Mutations in a helical minibinder designed against CyaY

The target, the iron-sulfur cluster assembly protein CyaY from Taylorella: MTESEFLIQANNYLTKIETLAEKWIDENIDIDCSRQGNVLTLDFNGQQVVLNIQTPMKELWIASKSGAYHYKFDGLKWVNTREGKNDLDTELTEVCSSLSGVKLTV

The starting design, an 81-residue minibinder: MAELLMIYMILLRDYGNLPQRLADRIEELKQMLKYGIADEEETAAELKEVQRMYAQAKKEKQFVYNLAVETIKEMARKAAQ

Computed backbone of the complex, before any changes:
């Protein structure tokens, strides 16, 4: 996948998460969402998850106090590139649900 | 803020020395071209790609580093209040 194709998919994913966060805010979930370039921050009442576009690796990274996970786009979904077992949607679903205290589906 | 700083430090840890490793690869590819060790067209194409990756890695690592520095400055400001 080219850098341009990667950036389209990665930015689309960050936009997807931003849109989802707006929906969660409308549903009275205690979350803030902010974006600074390649970095998207979800703040669940002082507990953060950060998504970071890693252009040279063609990866999306997520990080929280519990660690970091790294993903590449396989043409259909964002799959873990290292030792993790969950794809990005699954992992982010688990992290966001844990931090918010309610089930949030990504 | 302390949690966010920790997150940026985790991201920087995972960057590691990627820019340096890419700089080392660039030098290796330049030597391969100089001495004709491998296919010239393929080696030149890889060199161009790795140079672009190096520029991006430096820029993106610096951006995360700057976020960490701004977080430290904000923590210092709040501690002084």
């Amino acid at each position: 996948m080219t850098e341009s194709e990667f950036l389209i998919q990665a930015n689309n994913y960050l936009t997807k998460i931003e849109t989802l966060a707006e929906k969660w805010i409308d549903e009275n979930i205690d979350i803030d969402c902010s974006r600074q370039g390649n970095v998207l921050t979800l703040d669940f009442n002082g507990q953060q998850v950060v998504l970071n576009i890693q252009t040279p690796m063609k990866e999306l990274w997520i990080a929280s106090k519990s660690g970091a996970y790294h993903y590449k786009f396989d043409g259909l979904k964002w799959v873990n590139t290292r030792e993790g077992k969950n794809d990005l949607d699954t992992e982010l679903t688990e992290v966001c649900s844990s931090l918010s205290g309610v089930k949030l589906t990504v | 803020m302390a949690e966010l700083l920790m997150i940026y430090m985790i991201l920087l840890r995972d960057y590691g020395n990627l820019p340096q490793r890419l700089a080392d690869r660039i030098e290796e590819l330049k030597q391969m071209l100089k001495y004709g060790i491998a296919d010239e067209e393929e080696t030149a194409a890889e060199l161009k790609e790795v140079q672009r990756m190096y520029a991006q890695a430096k820029k993106e690592k610096q951006f995360v580093y700057n976020l960490a520095v701004e977080t430290i400055k904000e923590m210092a400001r709040k501690a002084a209040q």

The site was a face of the target's β-sheet, including Q48, V50, N52, W61, A63 and H70, together with a short helical turn at T55, P56 and M57. Binder helix 1 lay across the sheet, while helix 2 met the helical turn and reached target E3, Q36 and V39. All structures and outcomes here were computed, and none was confirmed by experiment. Each step mutated the working design, meaning the best design up to that point, and was compared with it.

Step 1 was L4H/R52N. Binder L4 rested against target Q48 and hydrogen-bonded to it through the backbone, while binder R52 formed a salt bridge with target E3. Predicted binding was far weaker. The variant could not be placed reliably on the target, so there were no new contacts to read. Losing the leucine's packing, the charge pair or both may have been responsible.

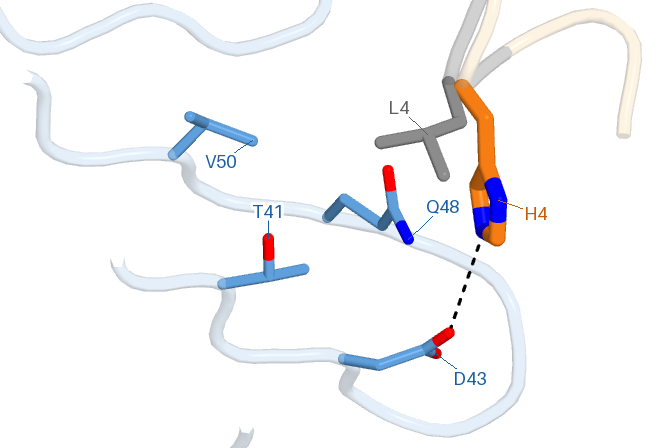
Binder mutation L4H, with the old side chain in gray, the new one in orange, and target T41, D43, Q48 and V50 in blue. Each close-up shows one of several predicted models, with close polar atoms joined by dashes; the discussion ignores those that don't recur across predictions.

Step 2, A57S/E60D, altered helix 2, where A57 touched target P56 and E60 hydrogen-bonded to target N38 and to the side chain and backbone of T55. The variant ranked worse and was dropped. S57 still touched P56, but D60 only grazed N38, T55 and P56. Aspartate has the charge of glutamate on a chain one carbon shorter, so inadequate reach is a plausible cause, although the serine may also have contributed.

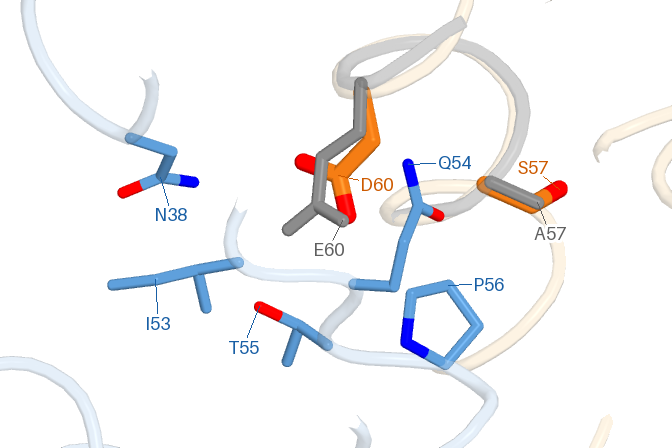
Binder mutations A57S/E60D beside target N38, Q54, T55 and P56.

Step 3 combined D14I/R52N. Binder D14 lay against target W61 and hydrogen-bonded to target H70, and binder R52 was paired with target E3. The modelled interface deteriorated sharply, leaving no dependable binding pose. Each mutation took away a charged group that had a polar partner. R52N had now appeared in two poor variants, but never alone, so its own cost remained uncertain.

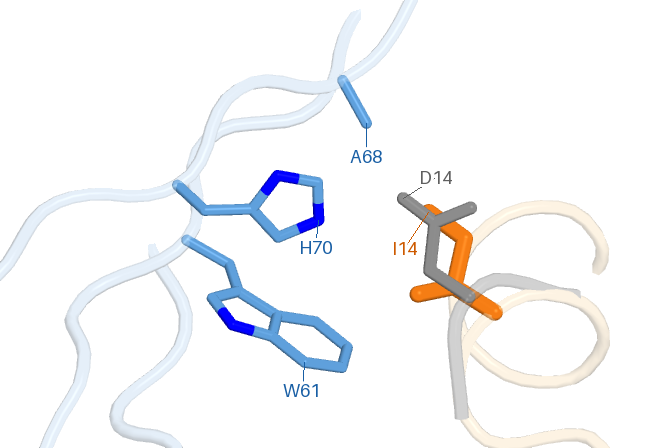
Binder mutation D14I near target W61, A68 and H70.

Step 4 was the single mutation I7L, at a helix 1 position nestled among target Q48, V50, A63 and S64. Predicted binding was weaker, and the starting design stayed in place. Leucine reached the same target residues, but binder M6 lost contact with target K65, and binder Y15 lost its hydrogen bond to target Q54. Moving the side-chain branch may have shifted the helix unfavorably in this particular sequence.

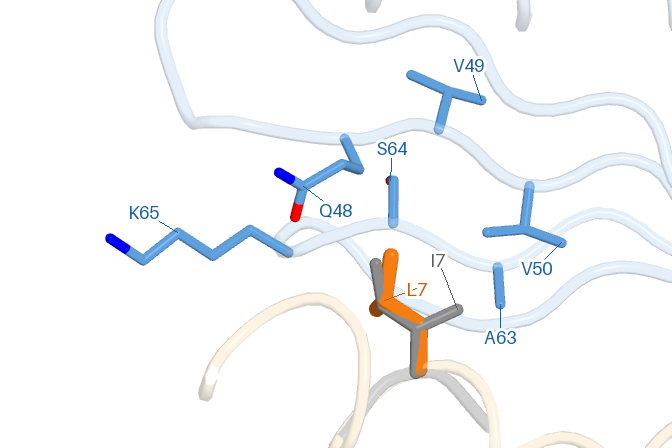
Binder mutation I7L among target Q48, V50, A63, S64 and K65.

Step 5 introduced E3V/F63H. Binder E3 had touched target Q47 and K65 and hydrogen-bonded to the backbone of Q48, while binder F63 lay on target Q36 and V39. This variant ranked better and became the working design. V3 kept only the K65 contact, and H63 both touched Q36 and hydrogen-bonded to its backbone. Elsewhere, binder I10 gained contact with target G67 and binder D14 with target H70. The hydrogen bond from binder Y15 moved from target Q54 to N52, and binder E60 lost its bond to target N38. Histidine's polar ring may suit an exposed backbone group better than phenylalanine does, but the gain could not be assigned to either mutation.

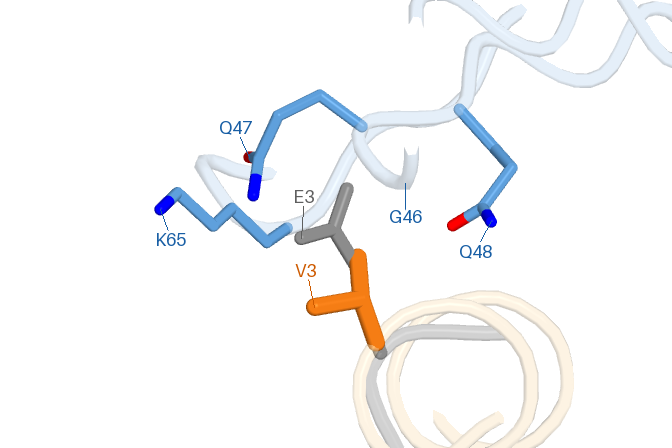
Binder mutation E3V next to target G46, Q47, Q48 and K65.

Step 6, I10N/L11W, changed the middle of helix 1. I10 had contacted the target loop residues K65 and G67, and L11 had sat on target N52, W61 and A63. The pair was expected to hurt binding badly, and no convincing complex emerged. Tryptophan may have been too bulky for the space over the sheet, and asparagine offered less nonpolar surface to the loop.

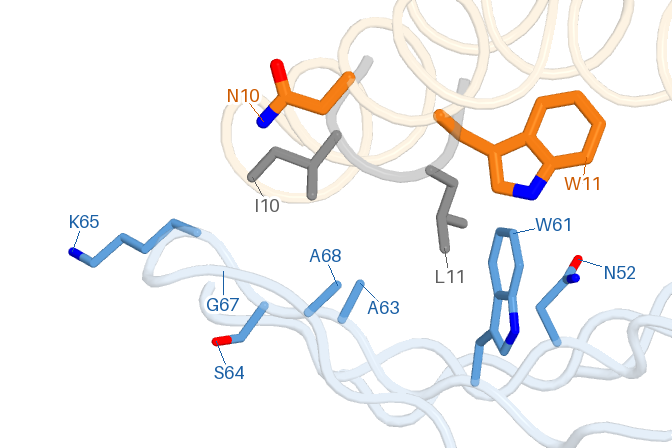
Binder mutations I10N/L11W, overlaid on the earlier design's pose, with target N52, W61, A63, K65 and G67.

Step 7 was D14M/E60H. Binder D14 touched target W61 and H70 and hydrogen-bonded to the latter, while binder E60 hydrogen-bonded to target T55. The result ranked far worse, with the binder's position left uncertain. Both helices had lost a carboxylate that anchored them to a polar group, and methionine and histidine probably could not reproduce those bonds.

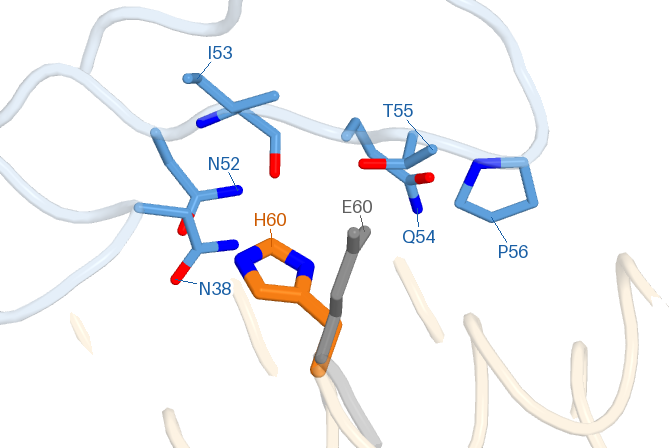
Binder mutation E60H, overlaid on the earlier design's pose, with target N38, Q54, T55 and P56.

Step 8 tried I10M alone, replacing the isoleucine that lay against target K65 and G67. Predicted binding was essentially unchanged, and the working design kept its isoleucine. Methionine touched only G67. This position beside the loop seemed able to accept another hydrophobic side chain of similar size.

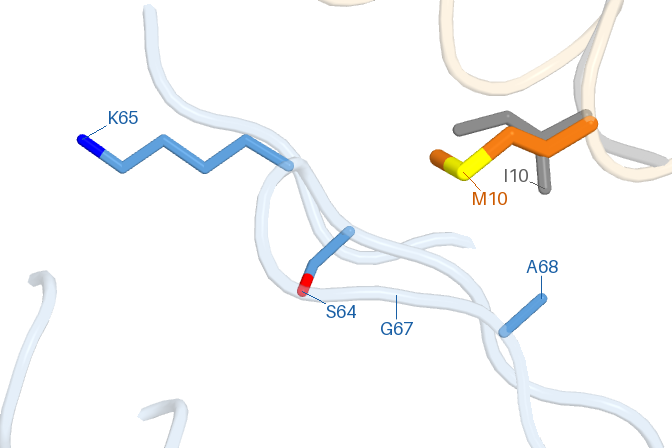
Binder mutation I10M alongside target S64, K65, G67 and A68.

Step 9 was P19I, at a helix 1 residue with no consistent contact to the target. The modelled interface improved, and the mutation was carried forward. Isoleucine made no consistent contact either, while binder L11 lost touch with target N52 and binder Q56 lost a hydrogen bond to target E3. The contacts therefore did not explain the gain. Proline lacks the backbone NH used in helical hydrogen bonding, so replacing it may have steadied helix 1.

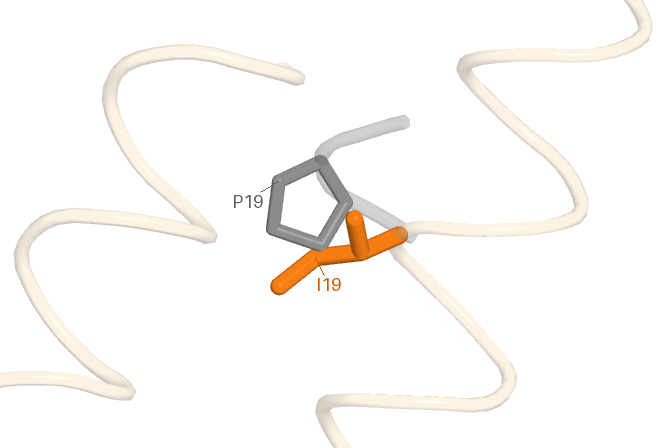
Binder mutation P19I, with no target residue close enough to be drawn.

Step 10 paired L18H/Q56N. Binder L18 leaned on target M57, and binder Q56 on target T55 and P56. Predicted binding became much weaker. H18 still met M57 and N56 still met P56, though no longer T55, a small change in contacts for so large an effect. A polar ring may be a poor partner for methionine, and the shorter amide may have covered the helical turn less well.

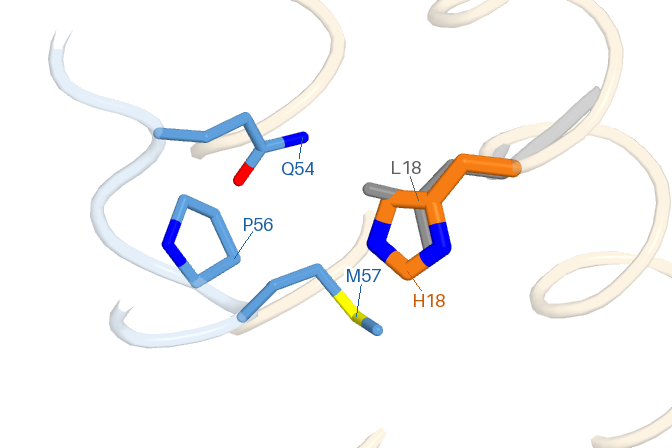
Binder mutation L18H close to target Q54, P56 and M57.

Step 11 brought together I7L/I10M. In the working design, I7 sat among target Q48, V50, A63 and S64, and I10 touched target G67. Predicted binding was stronger, and both mutations were kept. L7 retained the same partners, M10 reached target A68 as well as G67, and binder Y8 and L11 both gained contact with target V50. Earlier, I7L alone had ranked worse and I10M alone had made little difference. The two may have seated the helix better together, but the surrounding sequence had also changed since those steps, so the benefit could have depended on mutations kept in between.

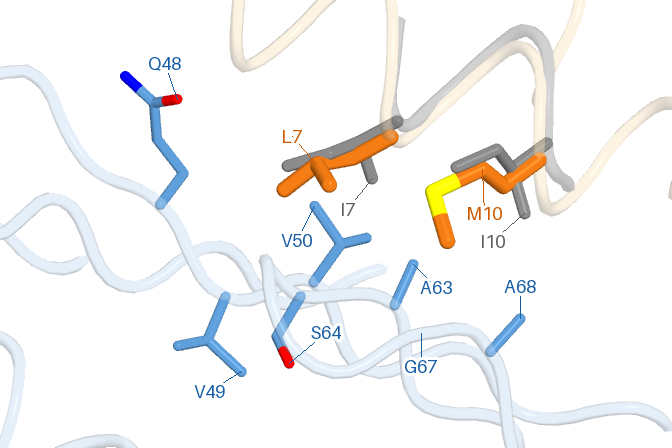
Binder mutations I7L/I10M with target Q48, V50, A63, S64, G67 and A68.

Step 12, D14W, replaced the aspartate that lay against target W61 and H70 and hydrogen-bonded to H70. The modelled interface deteriorated greatly. Tryptophan touched target Q54, M57 and H70, but the hydrogen bond and the W61 contact were gone. Binder Y8 also came away from target V50, and binder M10 from target G67 and A68. The large ring probably displaced the helix in addition to removing a polar anchor.

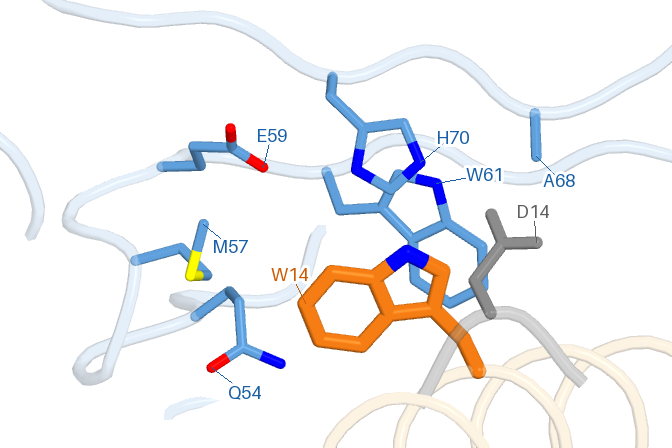
Binder mutation D14W among target Q54, M57, W61 and H70.

Step 13 was Y8E/L67R. Binder Y8 covered target V50, and binder L67, on helix 2, lay on target Q36 and V39. The variant ranked far worse and had no reliable placement on the target. Both mutations put a charge where a side chain had covered a valine, and the cost of stripping water from those charges is a likely explanation.

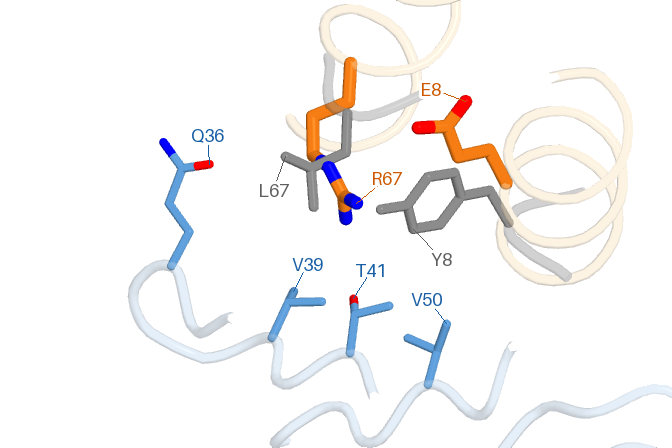
Binder mutations Y8E/L67R facing target Q36, V39, T41 and V50.

Step 14 made only L67T, at the same contact with target Q36 and V39. This was expected to hurt binding, so the leucine stayed. Threonine still touched both residues, but binder H63 no longer rested against target Q36, nor binder Y8 against target V50. The smaller, more polar side chain probably supported this end of the interface less well, a reading that also fitted the arginine variant.

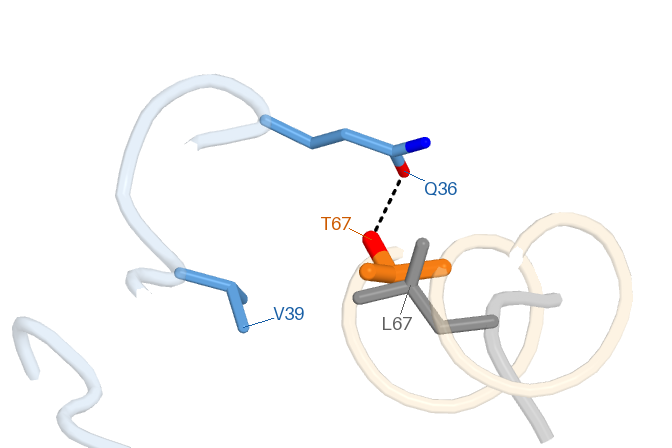
Binder mutation L67T beside target Q36 and V39.

Step 15, Y8F/Y15F, removed the hydroxyls from two helix 1 tyrosines. Y8 touched target V50, while Y15 lay on target Q54 and W61 and hydrogen-bonded to N52. The ranking stayed about the same, and the tyrosines were retained. F8 still covered V50, and F15 touched N52, Q54 and W61 without the hydrogen bond. The rings thus appeared to matter more than their hydroxyls.

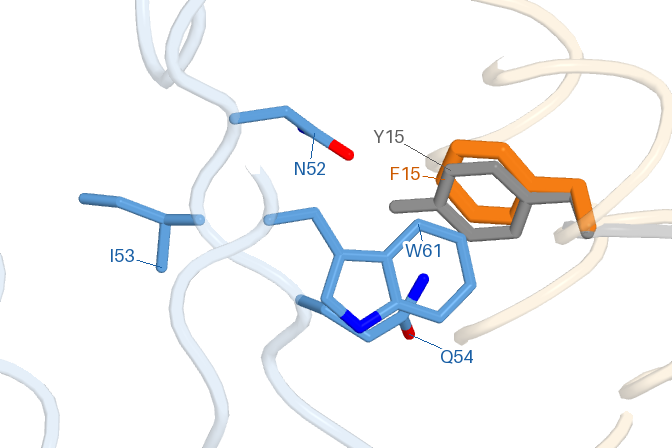
Binder mutation Y15F near target N52, I53, Q54 and W61.

Step 16 was L7T/L11W. Both binder leucines contacted target V50 and A63, with L7 also meeting target Q48 and S64, and L11 target W61. Predicted binding was far weaker, and the binder had no well-defined pose. Threonine would cover less of this nonpolar patch, while tryptophan might crowd it. Both variants containing L11W fared badly, though each carried another mutation that could share the blame.

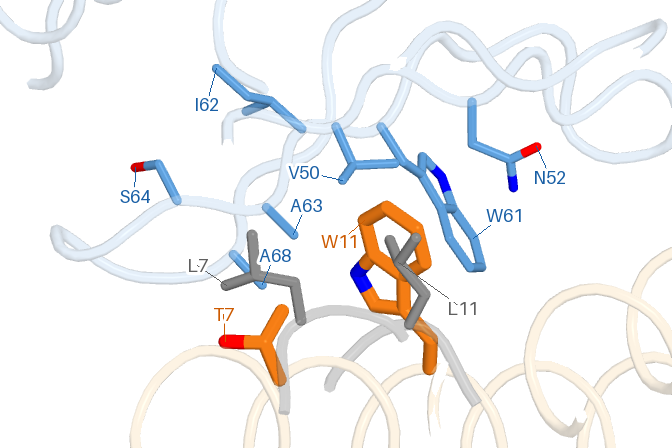
Binder mutations L7T/L11W, overlaid on the earlier design's pose, with target V50, N52, W61, A63 and S64.

Step 17 tried D14S, again at the aspartate that touched target W61 and hydrogen-bonded to target H70. It ranked worse and was not kept. Serine held on to W61 but lost H70, while binder L11 gained contact with target N52. Since a small replacement and a large one both lost the H70 bond and both ranked lower, that bond probably contributed to the predicted binding.

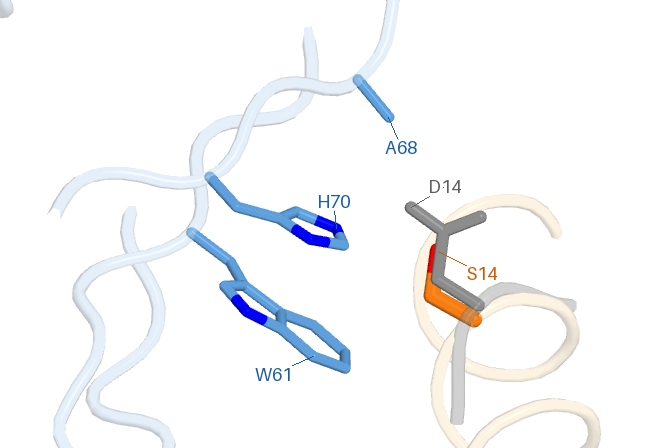
Binder mutation D14S next to target W61, A68 and H70.

The best design overall came from step 11 and carried E3V/I7L/I10M/P19I/F63H. It ranked far better than the starting design, and its interface was predicted with confidence.

Its sequence: MAVLLMLYMMLLRDYGNLIQRLADRIEELKQMLKYGIADEEETAAELKEVQRMYAQAKKEKQHVYNLAVETIKEMARKAAQ

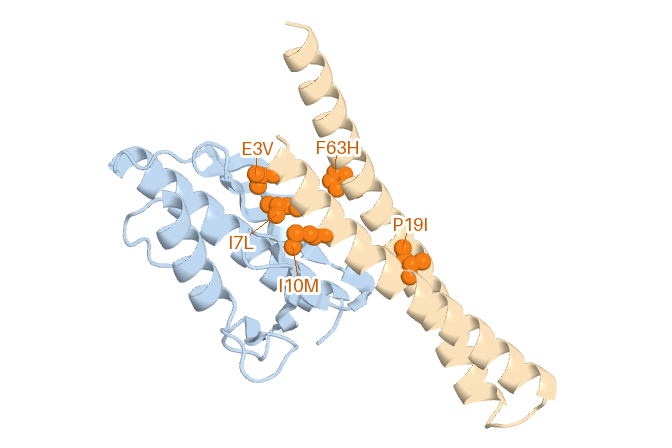
The whole final complex, with the target in pale blue, the binder in pale orange, and side chains that differ from the start as orange spheres.

Taken together, the predictions favored a binder with a hydrophobic helical face over target V50, W61 and A63. That meant leucines at binder positions 7 and 11, with rings at 8 and 15, where tyrosine and phenylalanine served about equally. L7 was favored only in the later sequence, alongside M10 against target G67 and A68. At the ends of this face, binder L4 met target Q48 and binder L18 met target M57. Isoleucine was preferred to proline at binder position 19, away from the contact surface.

Around that core, the predictions favored polar side chains of suitable reach: binder D14 for target H70, binder E60 for target T55, and binder H63, which arrived together with V3, for the backbone of target Q36. The best design also kept binder R52 paired with target E3 and binder L67 over target V39. The clearest things to avoid were replacing D14 and shrinking L67 to threonine. Evidence from paired mutations also argued against tryptophan at binder position 11, charges facing the target's valines, polar residues at 4, 7, 10 or 18, and shorter side chains at 52, 56 or 60.